Q: The target is a Nudix hydrolase domain-containing protein from Mesotoga: MKVEFYERCQIEDKKLMYAVVVSNYRGSWLFVRHKARTTWEIPGGRREYDEPIIETAHRELFEETGALKYVLTEVCDYSVTGDSPDYGRVYFAEIAELGQLPSFEIAARTLSTNLPDQMTYPDIQSQIFEKVLAIRERGHLF

The starting binder is this nanobody: DVQLQESGGGLVQAGGSLRLSCAASGSLSSMVAYGWWRQAPGKEREFVARISRSGRTSLADSVKGRFTISIDSAENTLALQMNRLKPEDTAVYYCFAQNDDIYWGQGTQVTVSS

Structure prediction before any mutation:
């Protein structure tokens, strides 16, 4: 499965189906596990009808991590190849304050120095995570 | 910066209703979300309700179907309509407004008696 990356703001908001929020809390990376799953994911989720994608990012970050104080930065856009490519926007969240996890679809959150061993979409999410690390390491955009 | 002031708390019988208001001193238009948390005695604060800038709402499972959150843009206020109140809804209710920082009100006491 091939993931393609685009410069930020290159994909029109209306085509974006997902927001993915690579999240850091005090130097550790934050991952979440859905109640129906045994695997870890980067926080994020599907755009709701007529929702601007930036609001998807804020909503999913709140619902999945309980983050209260943070800076949210656009990093890049991505697509997963196929006949009808699905587009997403990648955000970085620098979280200063985590609150209590709200009672939605997440069973647990965890802090890690690297990607967890058991990811729900390991090929796609590893590429997204590595892309964010590469951009951050070079000091570009954030 | 935004200052938030709650009102509408009080004592009510189980099954009753209350409407909380949160007045903002400053523009709510710069925020990405608004809402309510509550804290019962001896417990950690818990999420109650959230409304986004575009008007999309999220409610905690424990209040879904009973509580409604809304914004009155003309009066620059946030409201929480609480119906079919239960003793377990007893708490201090805090409104919040959020952008890259979070702003809290001082809290208002809601007490539900049997």

Where do they meet?

A: Numbering each chain sequentially, the binder's framework residues Trp37, Phe47 and Trp104 cover a hydrophobic patch formed by target Phe62, Leu68, Pro102 and Phe104. CDR2 faces the target's acidic Glu48, Glu55 and Glu63, while CDR1 meets its His58 and CDR3 its Leu68 and Lys69. All structures and outcomes here are a model's predictions, unverified by experiment.

Q: With the starting design as the reference, would the binder edits Ser54Pro and Asp101Leu give a stronger or weaker predicted binder?

A: Weaker. Binder position 54 loses its hydrogen bonds to target Glu55, as proline has neither a hydroxyl nor a backbone NH. Binder Leu101 loses the salt bridge to target Lys69. New contacts form elsewhere, and either edit could be responsible.

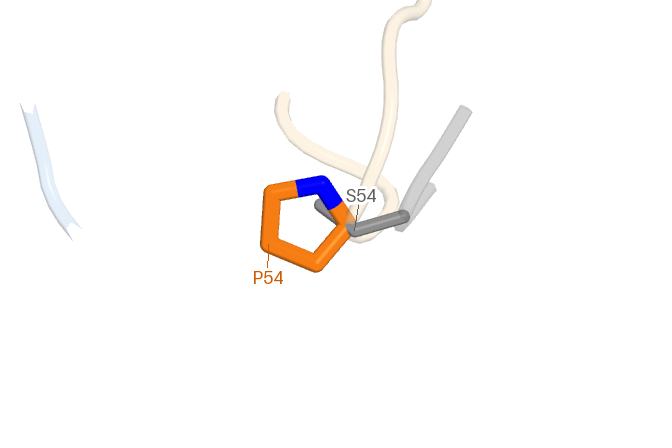
Ser54Pro, with the old binder overlaid on the new pose, the old side chain gray and the new orange; target residues, blue in other close-ups, are too distant to draw. Each close-up shows one of several predicted models, with close polar atoms joined by dashes; the text goes by what most predictions agree on, which may be fewer bonds.

Q: Which describes Ser54Asp in the model: stronger than the reference, or weaker?

A: Far weaker, with no reliable pose. Replacing a hydrogen-bond donor with a negative charge probably repels target Glu55.

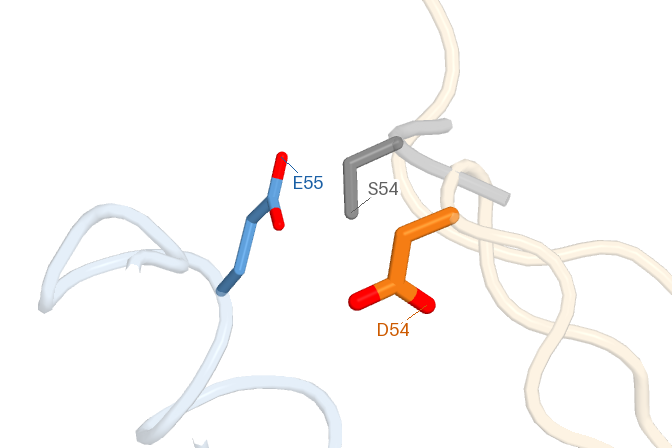
Ser54Asp beside target Glu55.

Q: Does Val32Leu with Thr57Ile improve predicted binding?

A: Yes, and both edits enter the reference. In CDR1, Val32 rests against target His58, whereas the longer leucine brushes target Ile54, Glu55 and His58. Binder position 57 has no consistent contact either way. Binder Trp104 gains a hydrogen bond to the target's Leu68 backbone, while binder Ser54 loses one to Glu55. Leucine's reach may help, but neither edit is isolated.

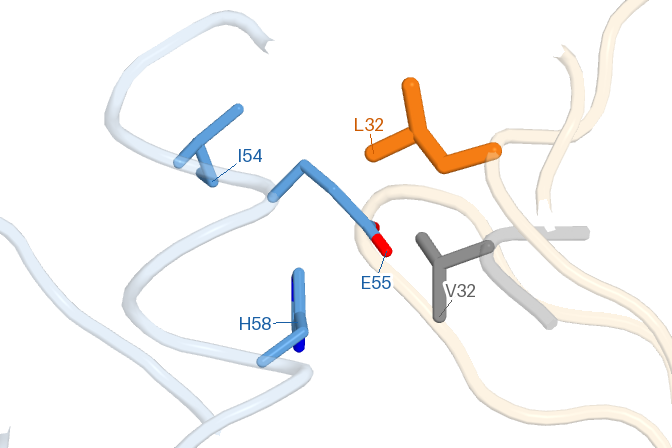
Val32Leu with target Ile54, Glu55 and His58.

Q: How does Ser58Thr affect the modelled bound state?

A: It is destabilised. This CDR2 serine lightly contacts target Phe62, Glu63 and Phe104, while threonine sits against Phe104 alone. Its extra methyl may fit awkwardly, though the contacts give no clear explanation.

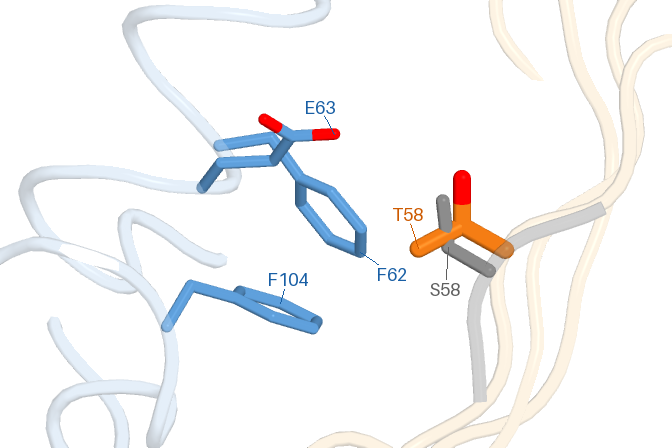
Ser58Thr with target Phe62, Glu63 and Phe104.

Q: Is the Arg50Asn candidate predicted to out-bind the reference?

A: No, it falls far short and has no dependable pose. In CDR2, Arg50 forms a salt bridge with target Glu55 and lies against target Arg59 and Phe62. Short, neutral asparagine probably does neither job.

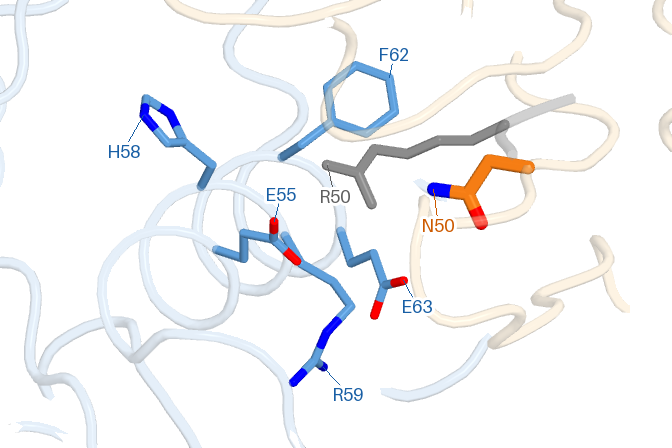
Arg50Asn with target Glu55, His58, Arg59, Phe62 and Glu63.

Q: Would Arg56Tyr make a stronger or weaker binder?

A: A much weaker one, by prediction. This CDR2 arginine pairs with target Glu48, although it also sits near the target's positive Arg59. Tyrosine removes that repulsion and lies against target Glu48, Tyr49 and Arg59, but gives up the salt bridge, which seems to matter more.

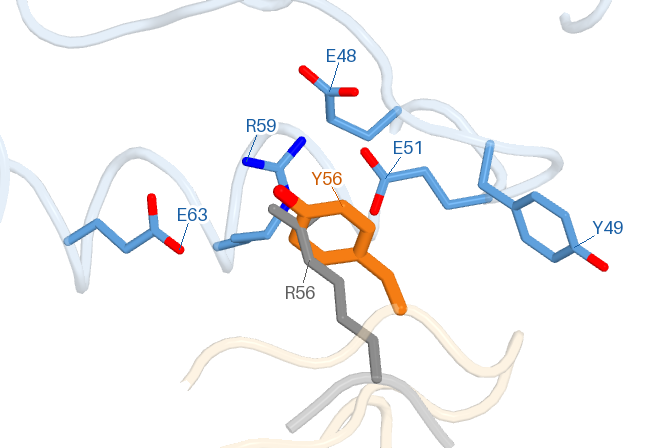
Arg56Tyr with target Glu48, Tyr49, Glu51, Arg59 and Glu63.

Q: Is Gln98Gly better described as stronger or weaker than the reference?

A: Far weaker in the model, which cannot place it confidently. In CDR3, Gln98 hydrogen-bonds to target His58 and Tyr70. Glycine removes that bridging side chain and may also loosen the loop.

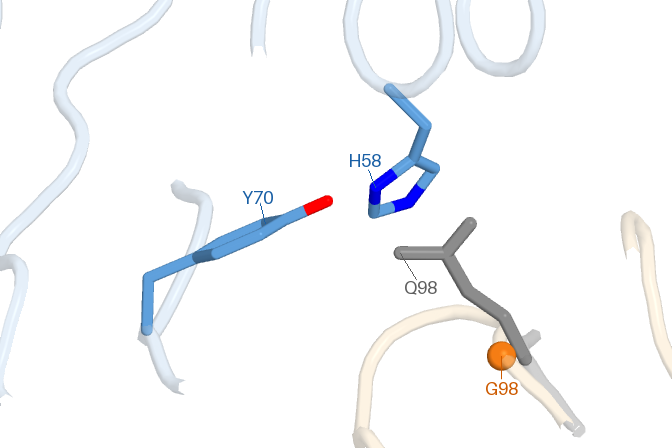
Gln98Gly overlaid on the earlier design's pose, with target His58 and Tyr70.

Q: Does predicted binding improve with Leu32Val and Ser58Thr together?

A: No, it declines sharply, leaving no trustworthy pose. Ser58Thr alone costs less, which suggests that binder Leu32's light contacts with target Ile54, Glu55 and His58 are useful, at least alongside that threonine.

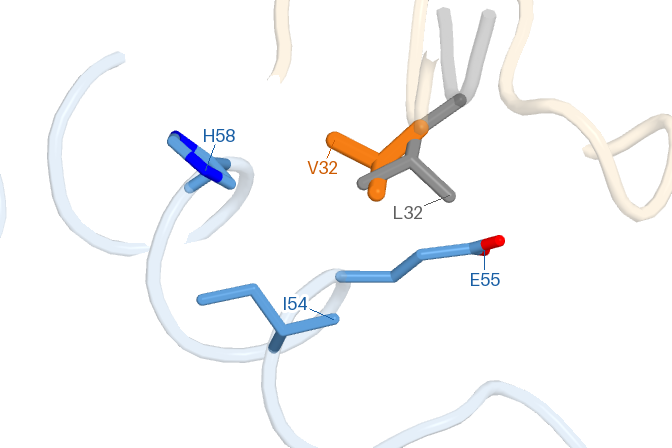
Leu32Val with target Ile54, Glu55 and His58.

Q: What does Ala33Val do to the computed bound state?

A: It is greatly destabilised, and no convincing pose emerges. This CDR1 alanine only grazes target Glu55, so lost contacts explain little. Branched valine may crowd the interface or distort the loop.

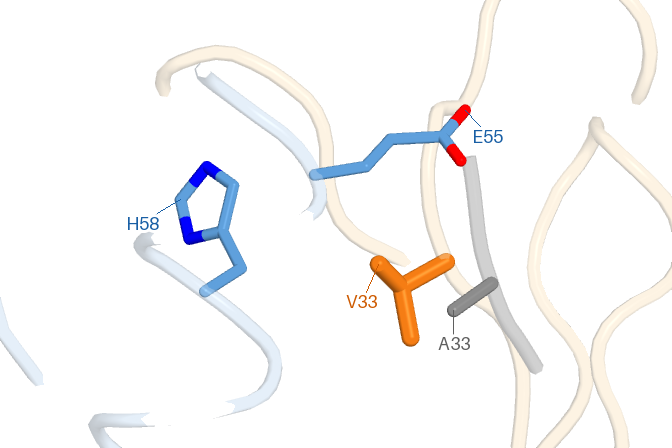
Ala33Val with target Glu55 and His58.

Q: Can Asn99Asp with Ile102Gly out-bind the reference?

A: No, it is predicted to fall short. In CDR3, position 99 trades a backbone hydrogen bond with target His58 for a faint contact. Binder position 102 loses its packing against target Tyr70 and only skims target Lys69. Either loss could account for the decline.

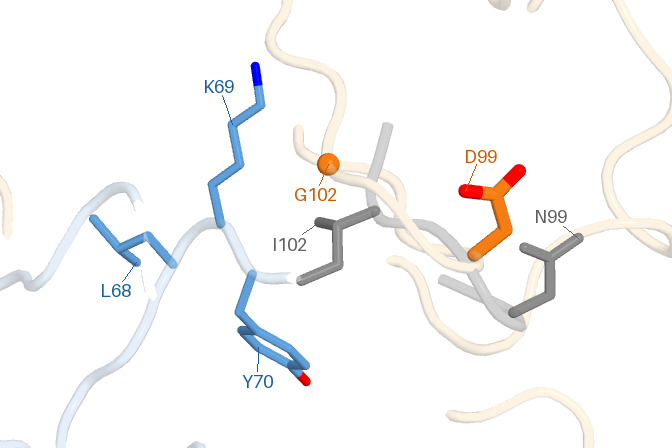
Ile102Gly and Asn99Asp with target Leu68, Lys69 and Tyr70.

Q: Would you expect Arg50Trp to bind more strongly or more weakly?

A: Far more weakly, the model predicts, and its placement is uncertain. Tryptophan offers packing surface but cannot replace the salt bridge to target Glu55, and its rigid ring may not fit. With asparagine also failing, the position appears to need arginine's charge and flexible reach.

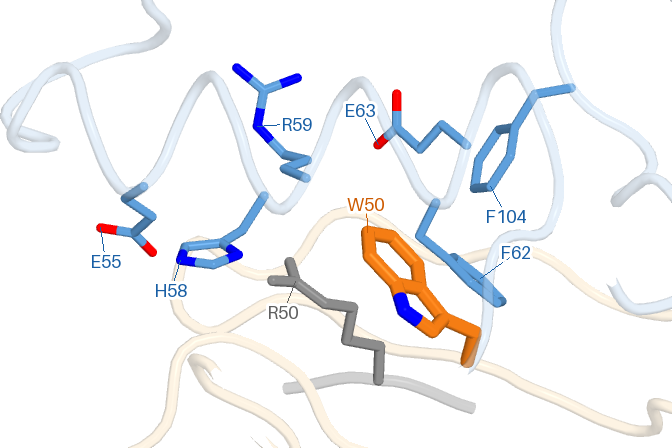
Arg50Trp with target Glu55, His58, Arg59, Phe62, Glu63 and Phe104.

Q: Which is the Ile102Ser candidate, stronger or weaker than the reference?

A: Far stronger in the prediction, and it becomes the reference. Binder Ile102 leans on target Tyr70, whereas serine hydrogen-bonds to that residue's backbone and fits against target Lys69. A small hydroxyl-bearing side chain plausibly suits the accessible backbone of this strand. Elsewhere, binder Leu32 and Trp37 gain packing against target His58 and Phe62 respectively, and binder Ser54 gains a backbone hydrogen bond to target Glu55.

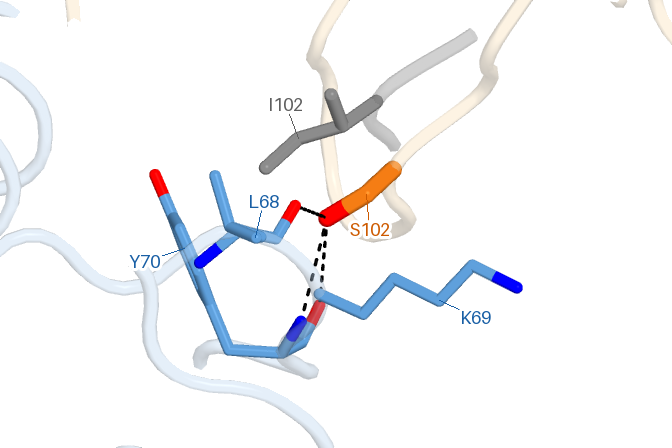
Ile102Ser with target Leu68, Lys69 and Tyr70.

Q: Do Ser52Tyr and Ser54Tyr together improve modelled binding?

A: No, it drops steeply. Both CDR2 serines hydrogen-bond to target Glu55. With tyrosines those bonds vanish and the pose shifts: binder Tyr52 meets target His58 and Arg59, and binder Tyr54 meets target Phe62, Leu68 and Tyr70. Binder Trp37 and Arg45 lose contact with Leu68. The rings probably cannot fit the original arrangement.

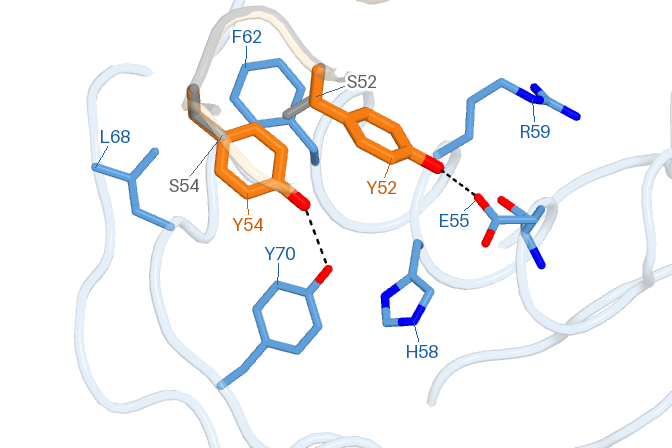
Ser52Tyr and Ser54Tyr, with the old binder overlaid on the new pose, beside target Glu55, His58, Arg59, Phe62, Leu68 and Tyr70.

Q: How would you characterise the effect of Gln98Ser on the bound state?

A: The model finds it heavily destabilised, without a credible pose. Binder Gln98 lies against target His58 and Tyr70 in this reference. Serine is polar but probably too short to span them, consistent with the glycine result.

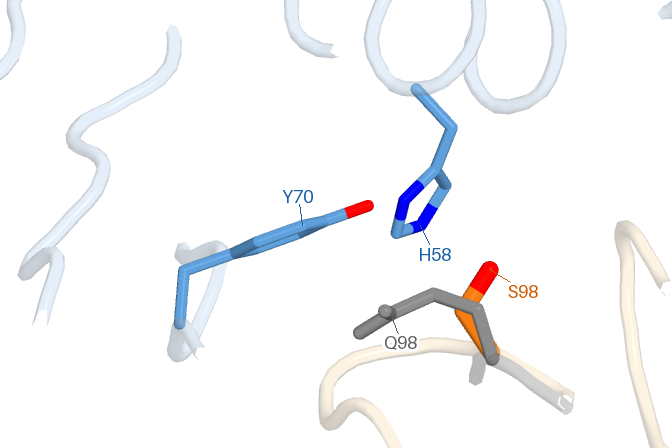
Gln98Ser with target His58 and Tyr70.

Q: Can Gln98Gly with Asn99Thr beat the reference in predicted binding?

A: No, it falls far short and cannot be reliably placed. Binder Asn99 has only a marginal contact with target His58. Losing Gln98 may suffice, since Gln98Gly alone fares similarly in an earlier reference.

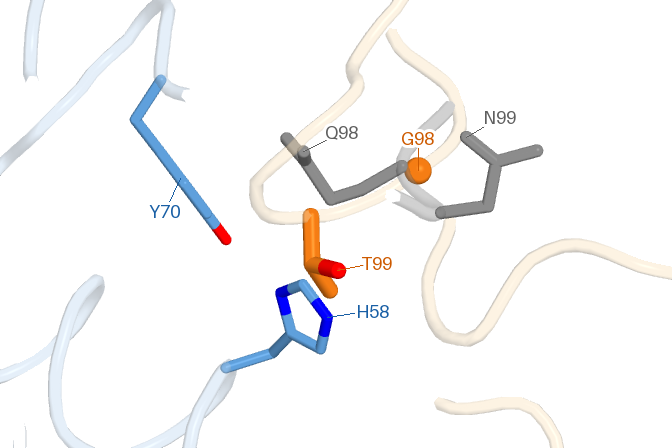
Gln98Gly and Asn99Thr overlaid on the earlier design's pose, with target His58 and Tyr70.

Q: Does Asp101Thr improve predicted binding?

A: No, it is on a par, so the reference keeps aspartate. Either CDR3 residue just brushes target Tyr70 and Val71, suggesting that the charge matters little here. Binder Ser102 gains a backbone-to-backbone hydrogen bond with Tyr70, without evident benefit.

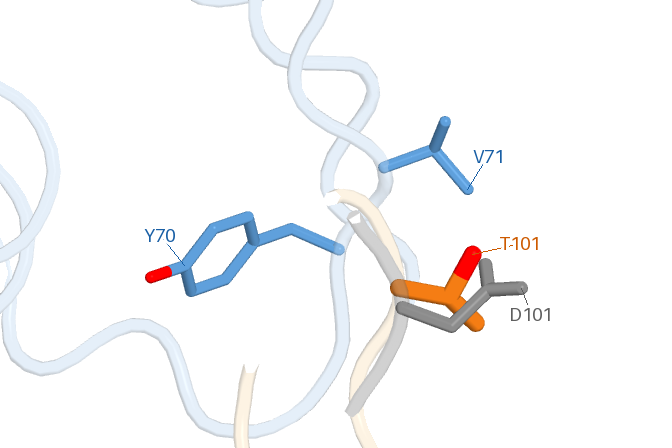
Asp101Thr with target Tyr70 and Val71.

Q: Which design is best overall?

A: The one carrying Val32Leu, Thr57Ile and Ile102Ser, predicted to bind far better than the start, with a confidently modelled interface: DVQLQESGGGLVQAGGSLRLSCAASGSLSSMLAYGWWRQAPGKEREFVARISRSGRISLADSVKGRFTISIDSAENTLALQMNRLKPEDTAVYYCFAQNDDSYWGQGTQVTVSS

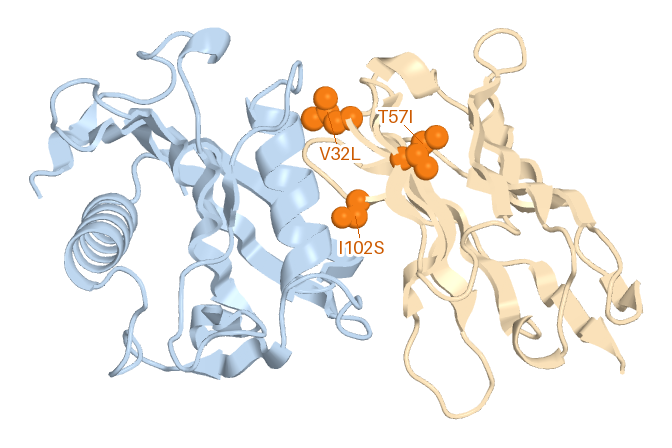
The final complex, with the target pale blue, the binder pale orange and the side chains changed from the start as orange spheres.

Q: What does this target want from a binder?

A: The predictions favor an aromatic core surrounded by closely fitted polar contacts. Binder Trp37, Phe47 and Trp104 cover the patch around target Phe62 and Leu68, although no candidate tests them. In CDR2, they favor small hydrogen-bond donors at 52 and 54 for target Glu55, arginine at 50 against target Arg59 and Phe62, and arginine at 56 for target Glu48. In CDR3, they favor glutamine at 98 to span target His58 and Tyr70, and serine at 102 to bond with the Tyr70 backbone, the clearest single gain. Leucine at binder position 32 probably helps against target Ile54 and His58.

They disfavor a negative charge at binder position 54, paired tyrosines at 52 and 54, replacing either arginine, shortening Gln98, and branched side chains at 33 or 58.